Scientist: An arginine in a loop of the target, a CarD-like/TRCF RNAP-interacting domain-containing protein from Eubacteriales, meets this antibody Fv through both backbone and side chain.

The target is: MSKIKAGDIVGRKSHECDLYFKVMDIRTGEDGSDMAMLKGIDHRLIVFCPLDDLVKIRGTDIEAYWQEVFTRNIKQVKKIIERQEHEHAGNIARALGKINEKHD

The starting Fv is: VH: EVQLVESGGGLVQPGGSLRLSCAASGFTFRMSPMHWVRQAPGKGLEWVASIRPGRGSTSYADSVKGRFTISADTSKNTAYLQMNSLRAEDTAVYYCARDPLPYEDDDDDEDDKPYWGQGTLVTVSS VL: DIQMTQSPSSLSASVGDRVTITCRASQSISNYLAWYQQKPGKAPKLLIYSASKLQSGVPSRFSGSRSGTDFTLTISSLQPEDFATYYCQQYYNPPLWTFGQGTKVEIK

Backbone model:
Amino acid sequence: MSKIKAGDIVGRKSHECDLYFKVMDIRTGEDGSDMAMLKGIDHRLIVFCPLDDLVKIRGTDIEAYWQEVFTRNIKQVKKIIERQEHEHAGNIARALGKINEKHD
Amino acid sequence: EVQLVESGGGLVQPGGSLRLSCAASGFTFRMSPMHWVRQAPGKGLEWVASIRPGRGSTSYADSVKGRFTISADTSKNTAYLQMNSLRAEDTAVYYCARDPLPYEDDDDDEDDKPYWGQGTLVTVSS
Amino acid sequence: DIQMTQSPSSLSASVGDRVTITCRASQSISNYLAWYQQKPGKAPKLLIYSASKLQSGVPSRFSGSRSGTDFTLTISSLQPEDFATYYCQQYYNPPLWTFGQGTKVEIK
């Protein structure tokens, strides 16, 4: 029945597997229900979730997920570099303006 | 049951545009990667594009990059292929297809295999 | 990209013959391989998935096997309705699909 164990990569059925998590621990609650402590595989997110809401993600789809994360991160880094270059040019322009004011 | 129904094919002039639709039912659309595959007359099968509807990540064959856009609307369980700057070599039957679901330990064999629609014909001709 | 090299491109055979079609993947694709039959004017029909699993409603004369990156479709005793074009397809590394070039099986 349940094949979910610590170390598995899972998605939550109730969220249509929108994010993937690593199972960090499995505990039986006071009401007898099995709960999992989940840690996001690419985010600082900890979630507690019923075990029966989880599905184990295929290795090939975990690989695809990491490729998507990598691609998104590269795009974000490019945007940061472009913004930093724009701010640097702006800082130079303001510095030149202050120099001109002193000459006056 | 899994159903994929393509529509939107037709006759279009070179340089024109056309939008194909793939209405899906019988499975969790958000979790299922979707593909477009085409077959020119007398030719083999050629993969065109794919999307993961829930995350929106896309991929394209080199032959269509920059001209075609795949998209999905999870509220309508529908995938789309926007085809721009059409050329004669784009003439083909276009099939919508579904990848297996991304998780293990499913007792349902229907989740271990690709599924195909019946196709819609696109003709690019003067 | 994962390339699928299918052979032969065509063959002629008689009813009752044993027919073997092969596909080789350029890298490991595990068992993520499907075989399709296609007749003119029709969509591809799934025969085999997961390399060796027979699709529901497909006759038992069709079988699939894997040895490493080599995959084989076998028709143990060819029937008149089996004259068609056959394709292999990898679906290992989503979201990319790759097809073999096809094998046309003709009546001898």

How do they fit together?

Colleague: All structures and binding changes here are computed predictions, not measurements. Numbering is sequential along each chain; antibody residues are marked VH or VL, and unmarked residues are the target's. That arginine, Arg58, hydrogen-bonds to the CDR-H3 backbone and forms a salt bridge with VH Asp112. VH Tyr103 rests against Val55 and Ile57, while VH Arg30, Arg52 and Arg55 engage the target's acidic Glu16, Asp61 and Glu68.

Scientist: What is the expected binding outcome of VH p.Met31Lys/p.Tyr103Arg/p.Asp105Glu?

Colleague: Probably greatly diminished binding, with no reliable pose. VH Met31 touches Glu16 and Cys17 in the parent, and VH Tyr103 covers hydrophobic side chains, so positive charges may suit these positions poorly.

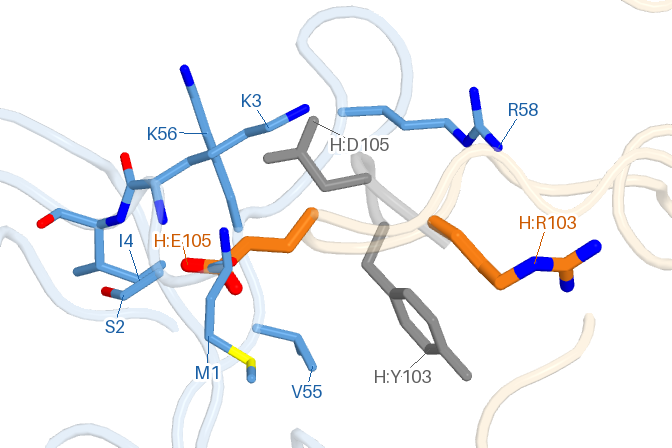
VH p.Tyr103Arg/p.Asp105Glu is overlaid on the parent's pose near target Val55, Lys56 and Arg58, with old side chains gray, new ones orange and target residues blue. The close-ups each come from a single predicted structure, whose polar contacts are dashed; some don't hold up in repeat predictions, and the text doesn't count them.

Scientist: Might VH p.Met34Ile/p.Gly54Phe with VL p.Asn93Asp bind more poorly?

Colleague: Yes, far poorer binding is expected, and placement is uncertain. Of the original residues, only VL Asn93 grazes the target, at Glu63. Aspartate could repel that acid, or phenylalanine could crowd CDR-H2.

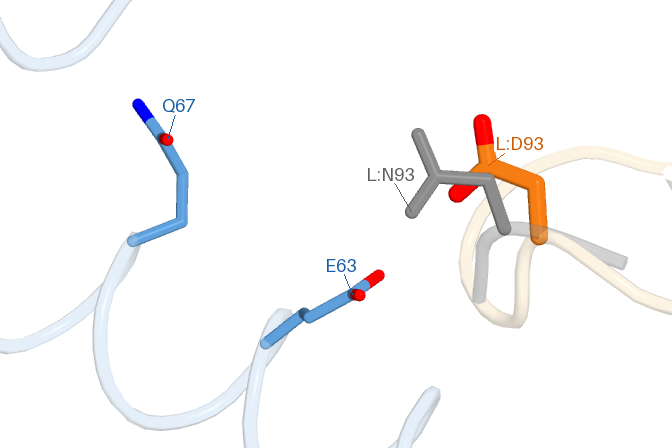
VL p.Asn93Asp is shown with target Glu63 and Gln67.

Scientist: Up, down or flat: how does VH p.Gly54Val/p.Arg55Trp/p.Asp99Gly/p.Asp105Thr affect binding?

Colleague: Up, by prediction, making this the parent. VH Trp55 trades arginine's Tyr20 hydrogen bond and Glu68 salt bridge for packing against Tyr20, Ala64, Tyr65 and Glu68. VH Val54 reaches Asp18, VH Thr105 brushes Met1, and VH Gly99 makes no lasting contact. The broader packing plausibly outweighs the losses, which include VH Arg52's bridge to Glu68, though no mutation is isolated.

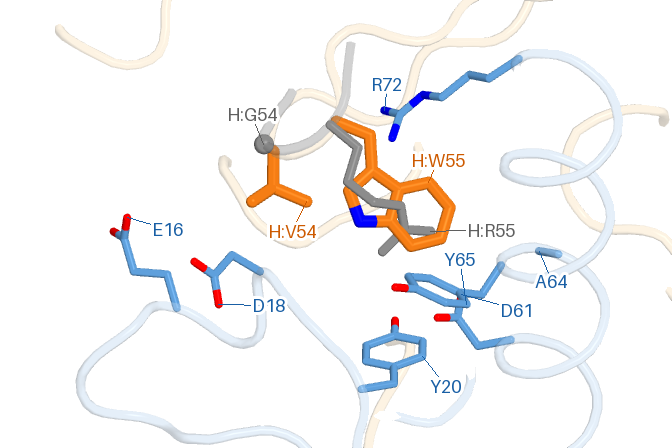
VH p.Gly54Val/p.Arg55Trp is shown with target Asp18, Tyr20, Ala64 and Tyr65.

Scientist: True or false: VH p.Arg52Asn/p.Tyr103Trp with VL p.Asn93Ser would outperform the parent.

Colleague: False, it is predicted to underperform badly, without a dependable pose. Asparagine cannot reproduce VH Arg52's salt bridge to Asp61, and tryptophan may be too bulky beside Val55.

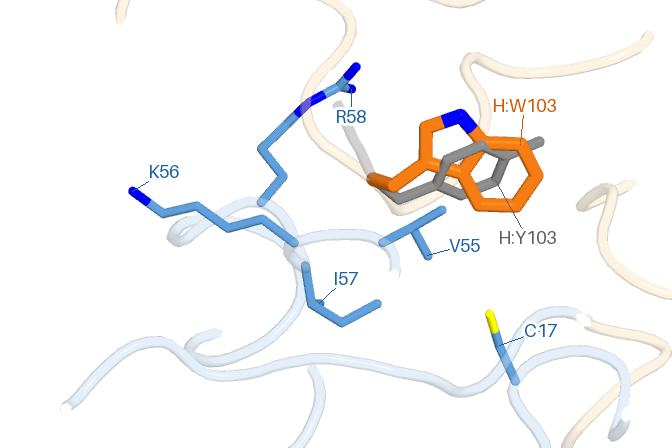
VH p.Tyr103Trp is shown with target Cys17, Val55 and Ile57.

Scientist: What is expected of VH p.Ser57Asn/p.Tyr103Ser?

Colleague: Probably much weaker binding. The new contacts are unresolved, but shrinking VH Tyr103 likely sacrifices packing on Val55, and replacing VH Ser57 may disturb its hydrogen bond to Glu68.

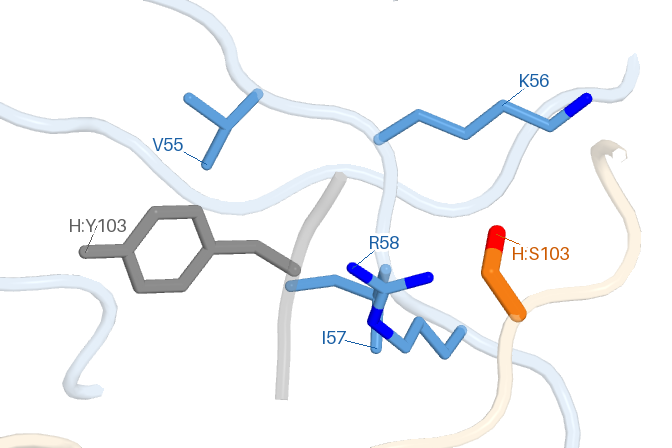
VH p.Tyr103Ser is overlaid on the parent's pose near target Val55 and Ile57.

Scientist: Might VH p.Tyr103Val/p.Glu104Tyr/p.Asp111Gln bind more poorly?

Colleague: No; predicted binding is similar, so the parent stays. VH Val103 still touches Val55. VH Tyr104 loses glutamate's hydrogen bond to Ser2 but adds Ile57 packing and keeps the backbone pairing with Lys56, which different side chains can support. VH Gln111 skims Arg58, as aspartate does.

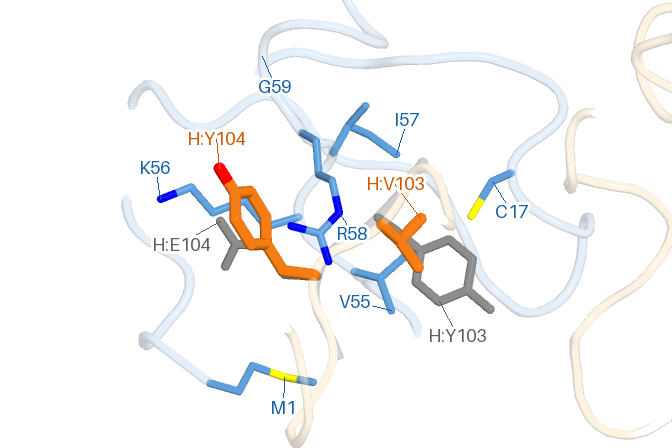
VH p.Tyr103Val/p.Glu104Tyr is shown with target Val55, Lys56, Ile57 and Arg58.

Scientist: Up, down or flat for VH p.Ser57Glu with VL p.Tyr32Phe?

Colleague: Sharply down in the prediction, with no trustworthy pose. VH Ser57 hydrogen-bonds to Glu68, so glutamate there may bring like charges together. VL Tyr32, which lies against Thr60, also loses its hydroxyl, so the cause is ambiguous.

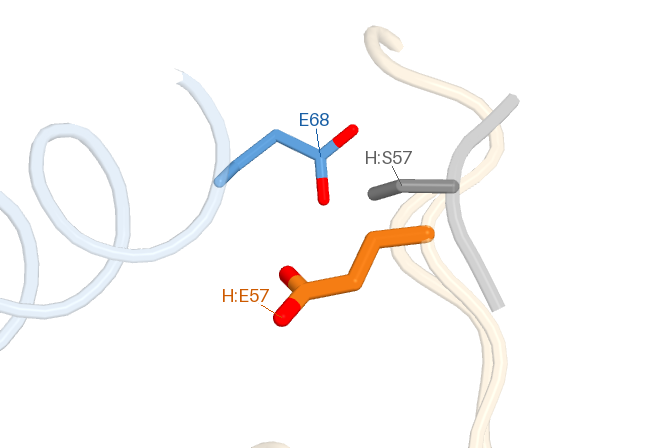
VH p.Ser57Glu is shown with target Glu68.

Scientist: True or false: VH p.Leu101Pro with VL p.Asn93Ser would outperform the parent.

Colleague: False, a tie is predicted, and neither mutation is kept. VH Pro101 retains leucine's backbone hydrogen bond to Arg58, and VL position 93 stays out of contact. Gains elsewhere may offset the lost bond between VH Ser57 and Glu68.

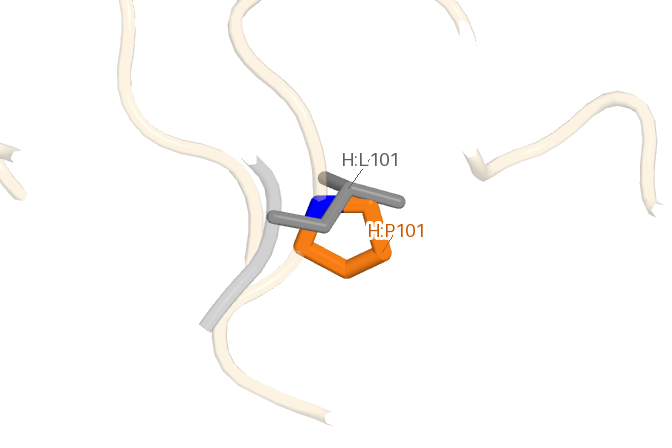
VH p.Leu101Pro is shown with no target residue close enough to draw.

Scientist: What is the expected outcome of VH p.Glu104Asn/p.Asp106Ser?

Colleague: Probably unchanged binding, leaving the parent in place. VH Asn104 gives up the Ser2 and Lys56 contacts but hydrogen-bonds to Arg58, as VH Asp111's backbone now does, perhaps compensating. VH Ser106 loses only a faint touch on Met1.

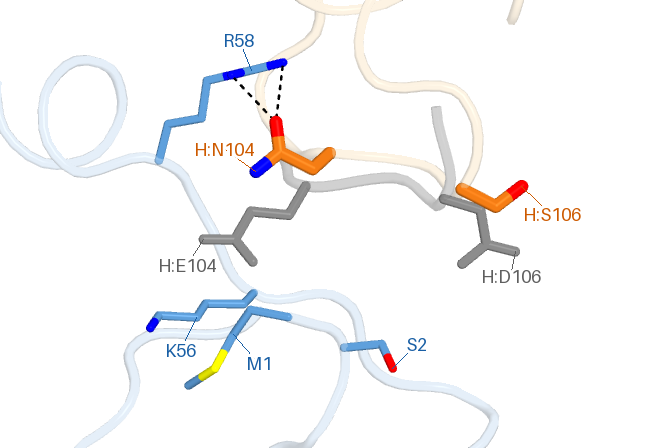
VH p.Glu104Asn/p.Asp106Ser is shown with target Met1, Ser2, Lys56 and Arg58.

Scientist: Might VH p.Val54Ile/p.Tyr103Ser/p.Asp112Ser with VL p.Tyr92Trp bind more poorly?

Colleague: Yes, much poorer binding is expected, and no convincing pose emerges. The replaced residues contact Asp18, Val55, Arg58, Thr60 and Glu63. Serine at VH 103 again accompanies a large drop, suggesting that position needs hydrophobic bulk.

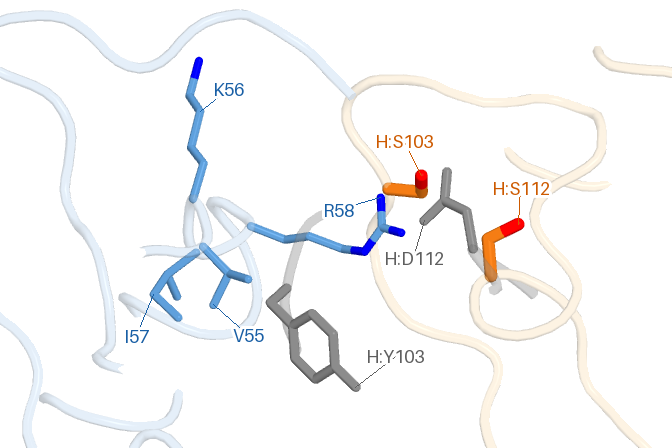
VH p.Tyr103Ser/p.Asp112Ser is overlaid on the parent's pose near target Val55 and Arg58.

Scientist: Up, down or flat for VH p.Asp112Asn with VL p.Ser30Asp?

Colleague: Predicted binding goes up, and both carry forward. VH Asn112 replaces the Arg58 salt bridge with a hydrogen bond, while VL Asp30 has no stable contact. That hardly explains the gain, although elsewhere VH Thr28 now meets Glu16 and VH Trp55 hydrogen-bonds with Asp18 and Arg72.

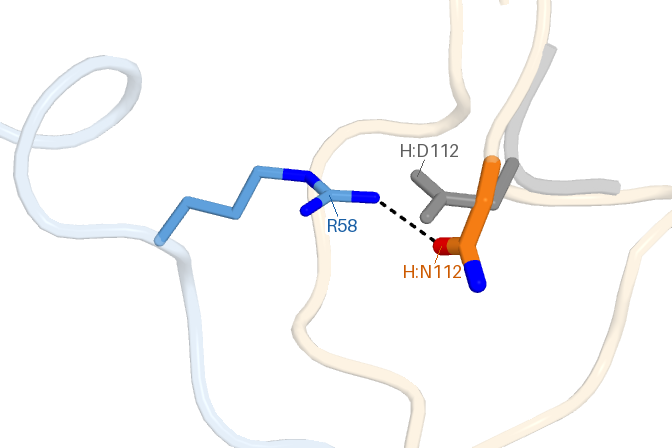
VH p.Asp112Asn is shown by target Arg58, with the old binder overlaid on the new pose.

Scientist: True or false: VH p.Thr28Ser/p.Ser32Phe/p.Leu101Pro would outperform this parent.

Colleague: True, as modelled, and it becomes the parent. VH Ser28 turns packing on Glu16 into a hydrogen bond, VH Phe32 makes no persistent contact, and VH Pro101 only grazes Arg58, losing leucine's backbone bond. VH Arg52 leaves Asp61 to hydrogen-bond with Tyr20 and the Cys17 backbone. This rearranged polar network may account for the gain.

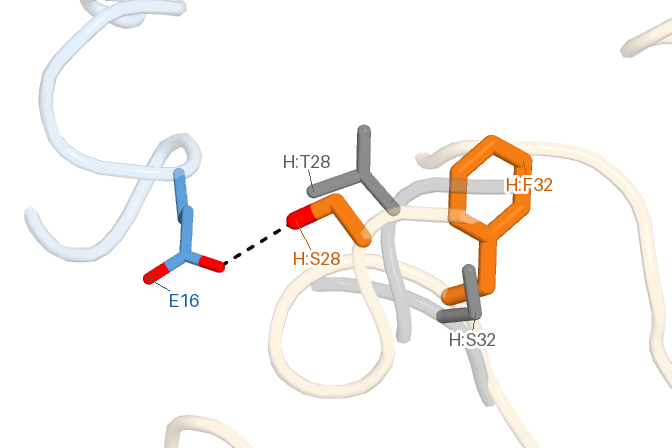
VH p.Thr28Ser/p.Ser32Phe is shown with target Glu16.

Scientist: What is expected of VH p.Arg30Glu/p.Arg52Ile/p.Pro100Ala/p.Tyr103Phe?

Colleague: Probably greatly diminished binding, in a shifted pose. VH Glu30 loses the Glu16 salt bridge, and VH Ile52 the Cys17 and Tyr20 hydrogen bonds. VH Phe103 still covers Val55 and Ile57, and VH Ala100 gains a backbone bond to Arg58, so the missing arginines seem the likelier cause.

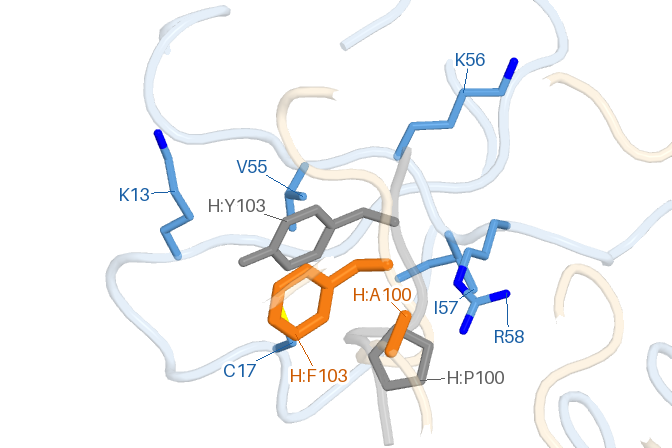
VH p.Pro100Ala/p.Tyr103Phe is shown with target Val55, Ile57 and Arg58.

Scientist: Might VH p.Met34Ile with VL p.Pro95Tyr bind more poorly?

Colleague: No; similar binding is expected, and the parent stands. VL Tyr95 newly reaches Ala64 without evident benefit. VH Ile34 stays off the interface, hinting that its partner mutations drive the earlier drop, albeit on a different parent.

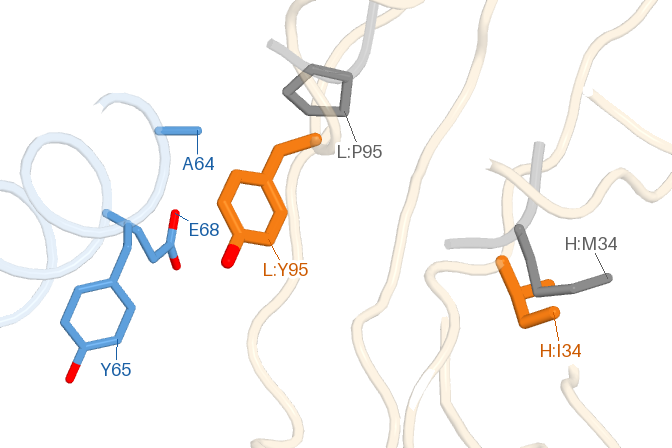
VH p.Met34Ile and VL p.Pro95Tyr are shown with target Ala64, Tyr65 and Glu68.

Scientist: Up, down or flat for VH p.Trp55Leu/p.Tyr103Val with VL p.Asn93Lys?

Colleague: Far down, by prediction. VH Leu55 keeps Tyr65 but loses tryptophan's other packing and its Asp18 hydrogen bond. VH Val103 loses Ile57, and VL Lys93 only brushes Thr60 and Glu63. Since an earlier design tolerates that valine, the lost indole ring is the leading suspect.

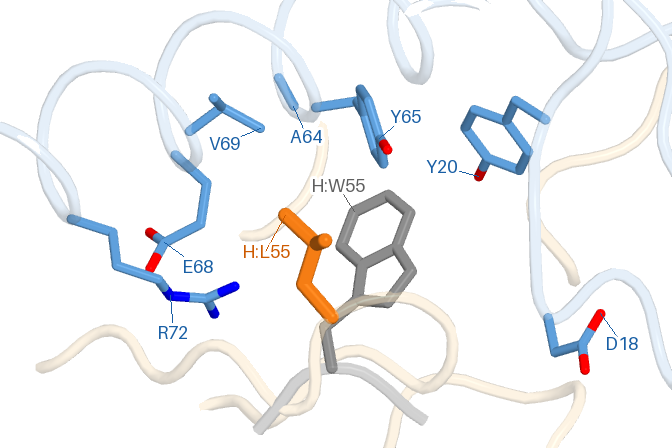
VH p.Trp55Leu is shown with target Asp18, Tyr20, Ala64, Tyr65 and Glu68.

Scientist: True or false: VH p.Pro102Lys/p.Glu104Ser with VL p.Pro94Thr would outperform the parent.

Colleague: False, it is expected to underperform. VH Lys102 keeps proline's contacts and adds Cys17 and Tyr20, but VH Arg52 loses its bonds to both, suggesting competition. VH Ser104 drops the Arg58 packing, and VL Thr94 grazes Arg58 instead of Thr60.

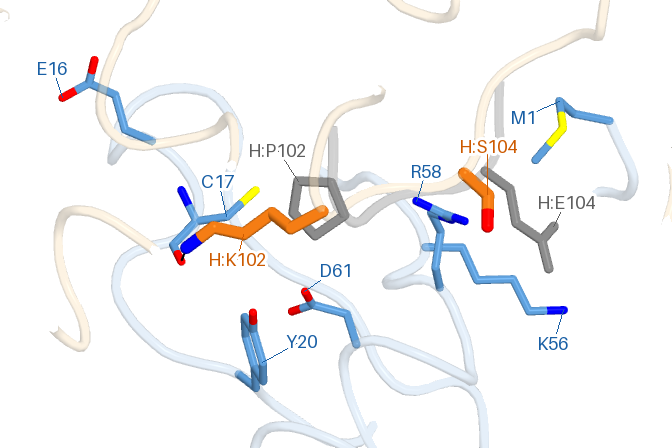
VH p.Pro102Lys/p.Glu104Ser is shown with target Cys17, Tyr20, Lys56 and Arg58.

Scientist: Which design is best overall?

Colleague: The one carrying VH p.Thr28Ser/p.Ser32Phe/p.Gly54Val/p.Arg55Trp/p.Asp99Gly/p.Leu101Pro/p.Asp105Thr/p.Asp112Asn and VL p.Ser30Asp. It is predicted to bind far better than the start, with moderate confidence in its interface.

Its sequence is: VH: EVQLVESGGGLVQPGGSLRLSCAASGFSFRMFPMHWVRQAPGKGLEWVASIRPVWGSTSYADSVKGRFTISADTSKNTAYLQMNSLRAEDTAVYYCARGPPPYETDDDDEDNKPYWGQGTLVTVSS VL: DIQMTQSPSSLSASVGDRVTITCRASQSIDNYLAWYQQKPGKAPKLLIYSASKLQSGVPSRFSGSRSGTDFTLTISSLQPEDFATYYCQQYYNPPLWTFGQGTKVEIK

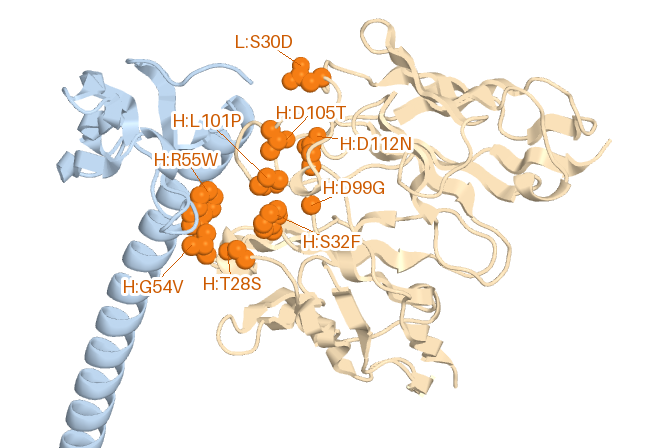
The final complex shows the target in pale blue, the binder in pale orange and side chains differing from the start as orange spheres.

Scientist: So what does this target want from a binder?

Colleague: Every design combines mutations, so individual roles are inferred. The predictions favor tryptophan at VH 55 across Tyr20 and the helix bearing Tyr65, with VH Val54 against Asp18. They favor VH Ser28 and VH Arg30 as polar partners for Glu16, and VH Arg52 donating hydrogen bonds to Cys17 and Tyr20.

In CDR-H3, they favor VH Pro102 and VH Glu104 pairing with the target's backbone, around a hydrophobic side chain at VH 103 on Val55, though VH 104 tolerates substitution. VL Tyr32 and VL Tyr92 cover Arg58 and Thr60, and a salt bridge to Arg58 appears dispensable. They disfavor designs with serine, arginine or tryptophan at VH 103, leucine at VH 55, new acids facing Glu16, Glu63 or Glu68, or the loss of VH Arg52.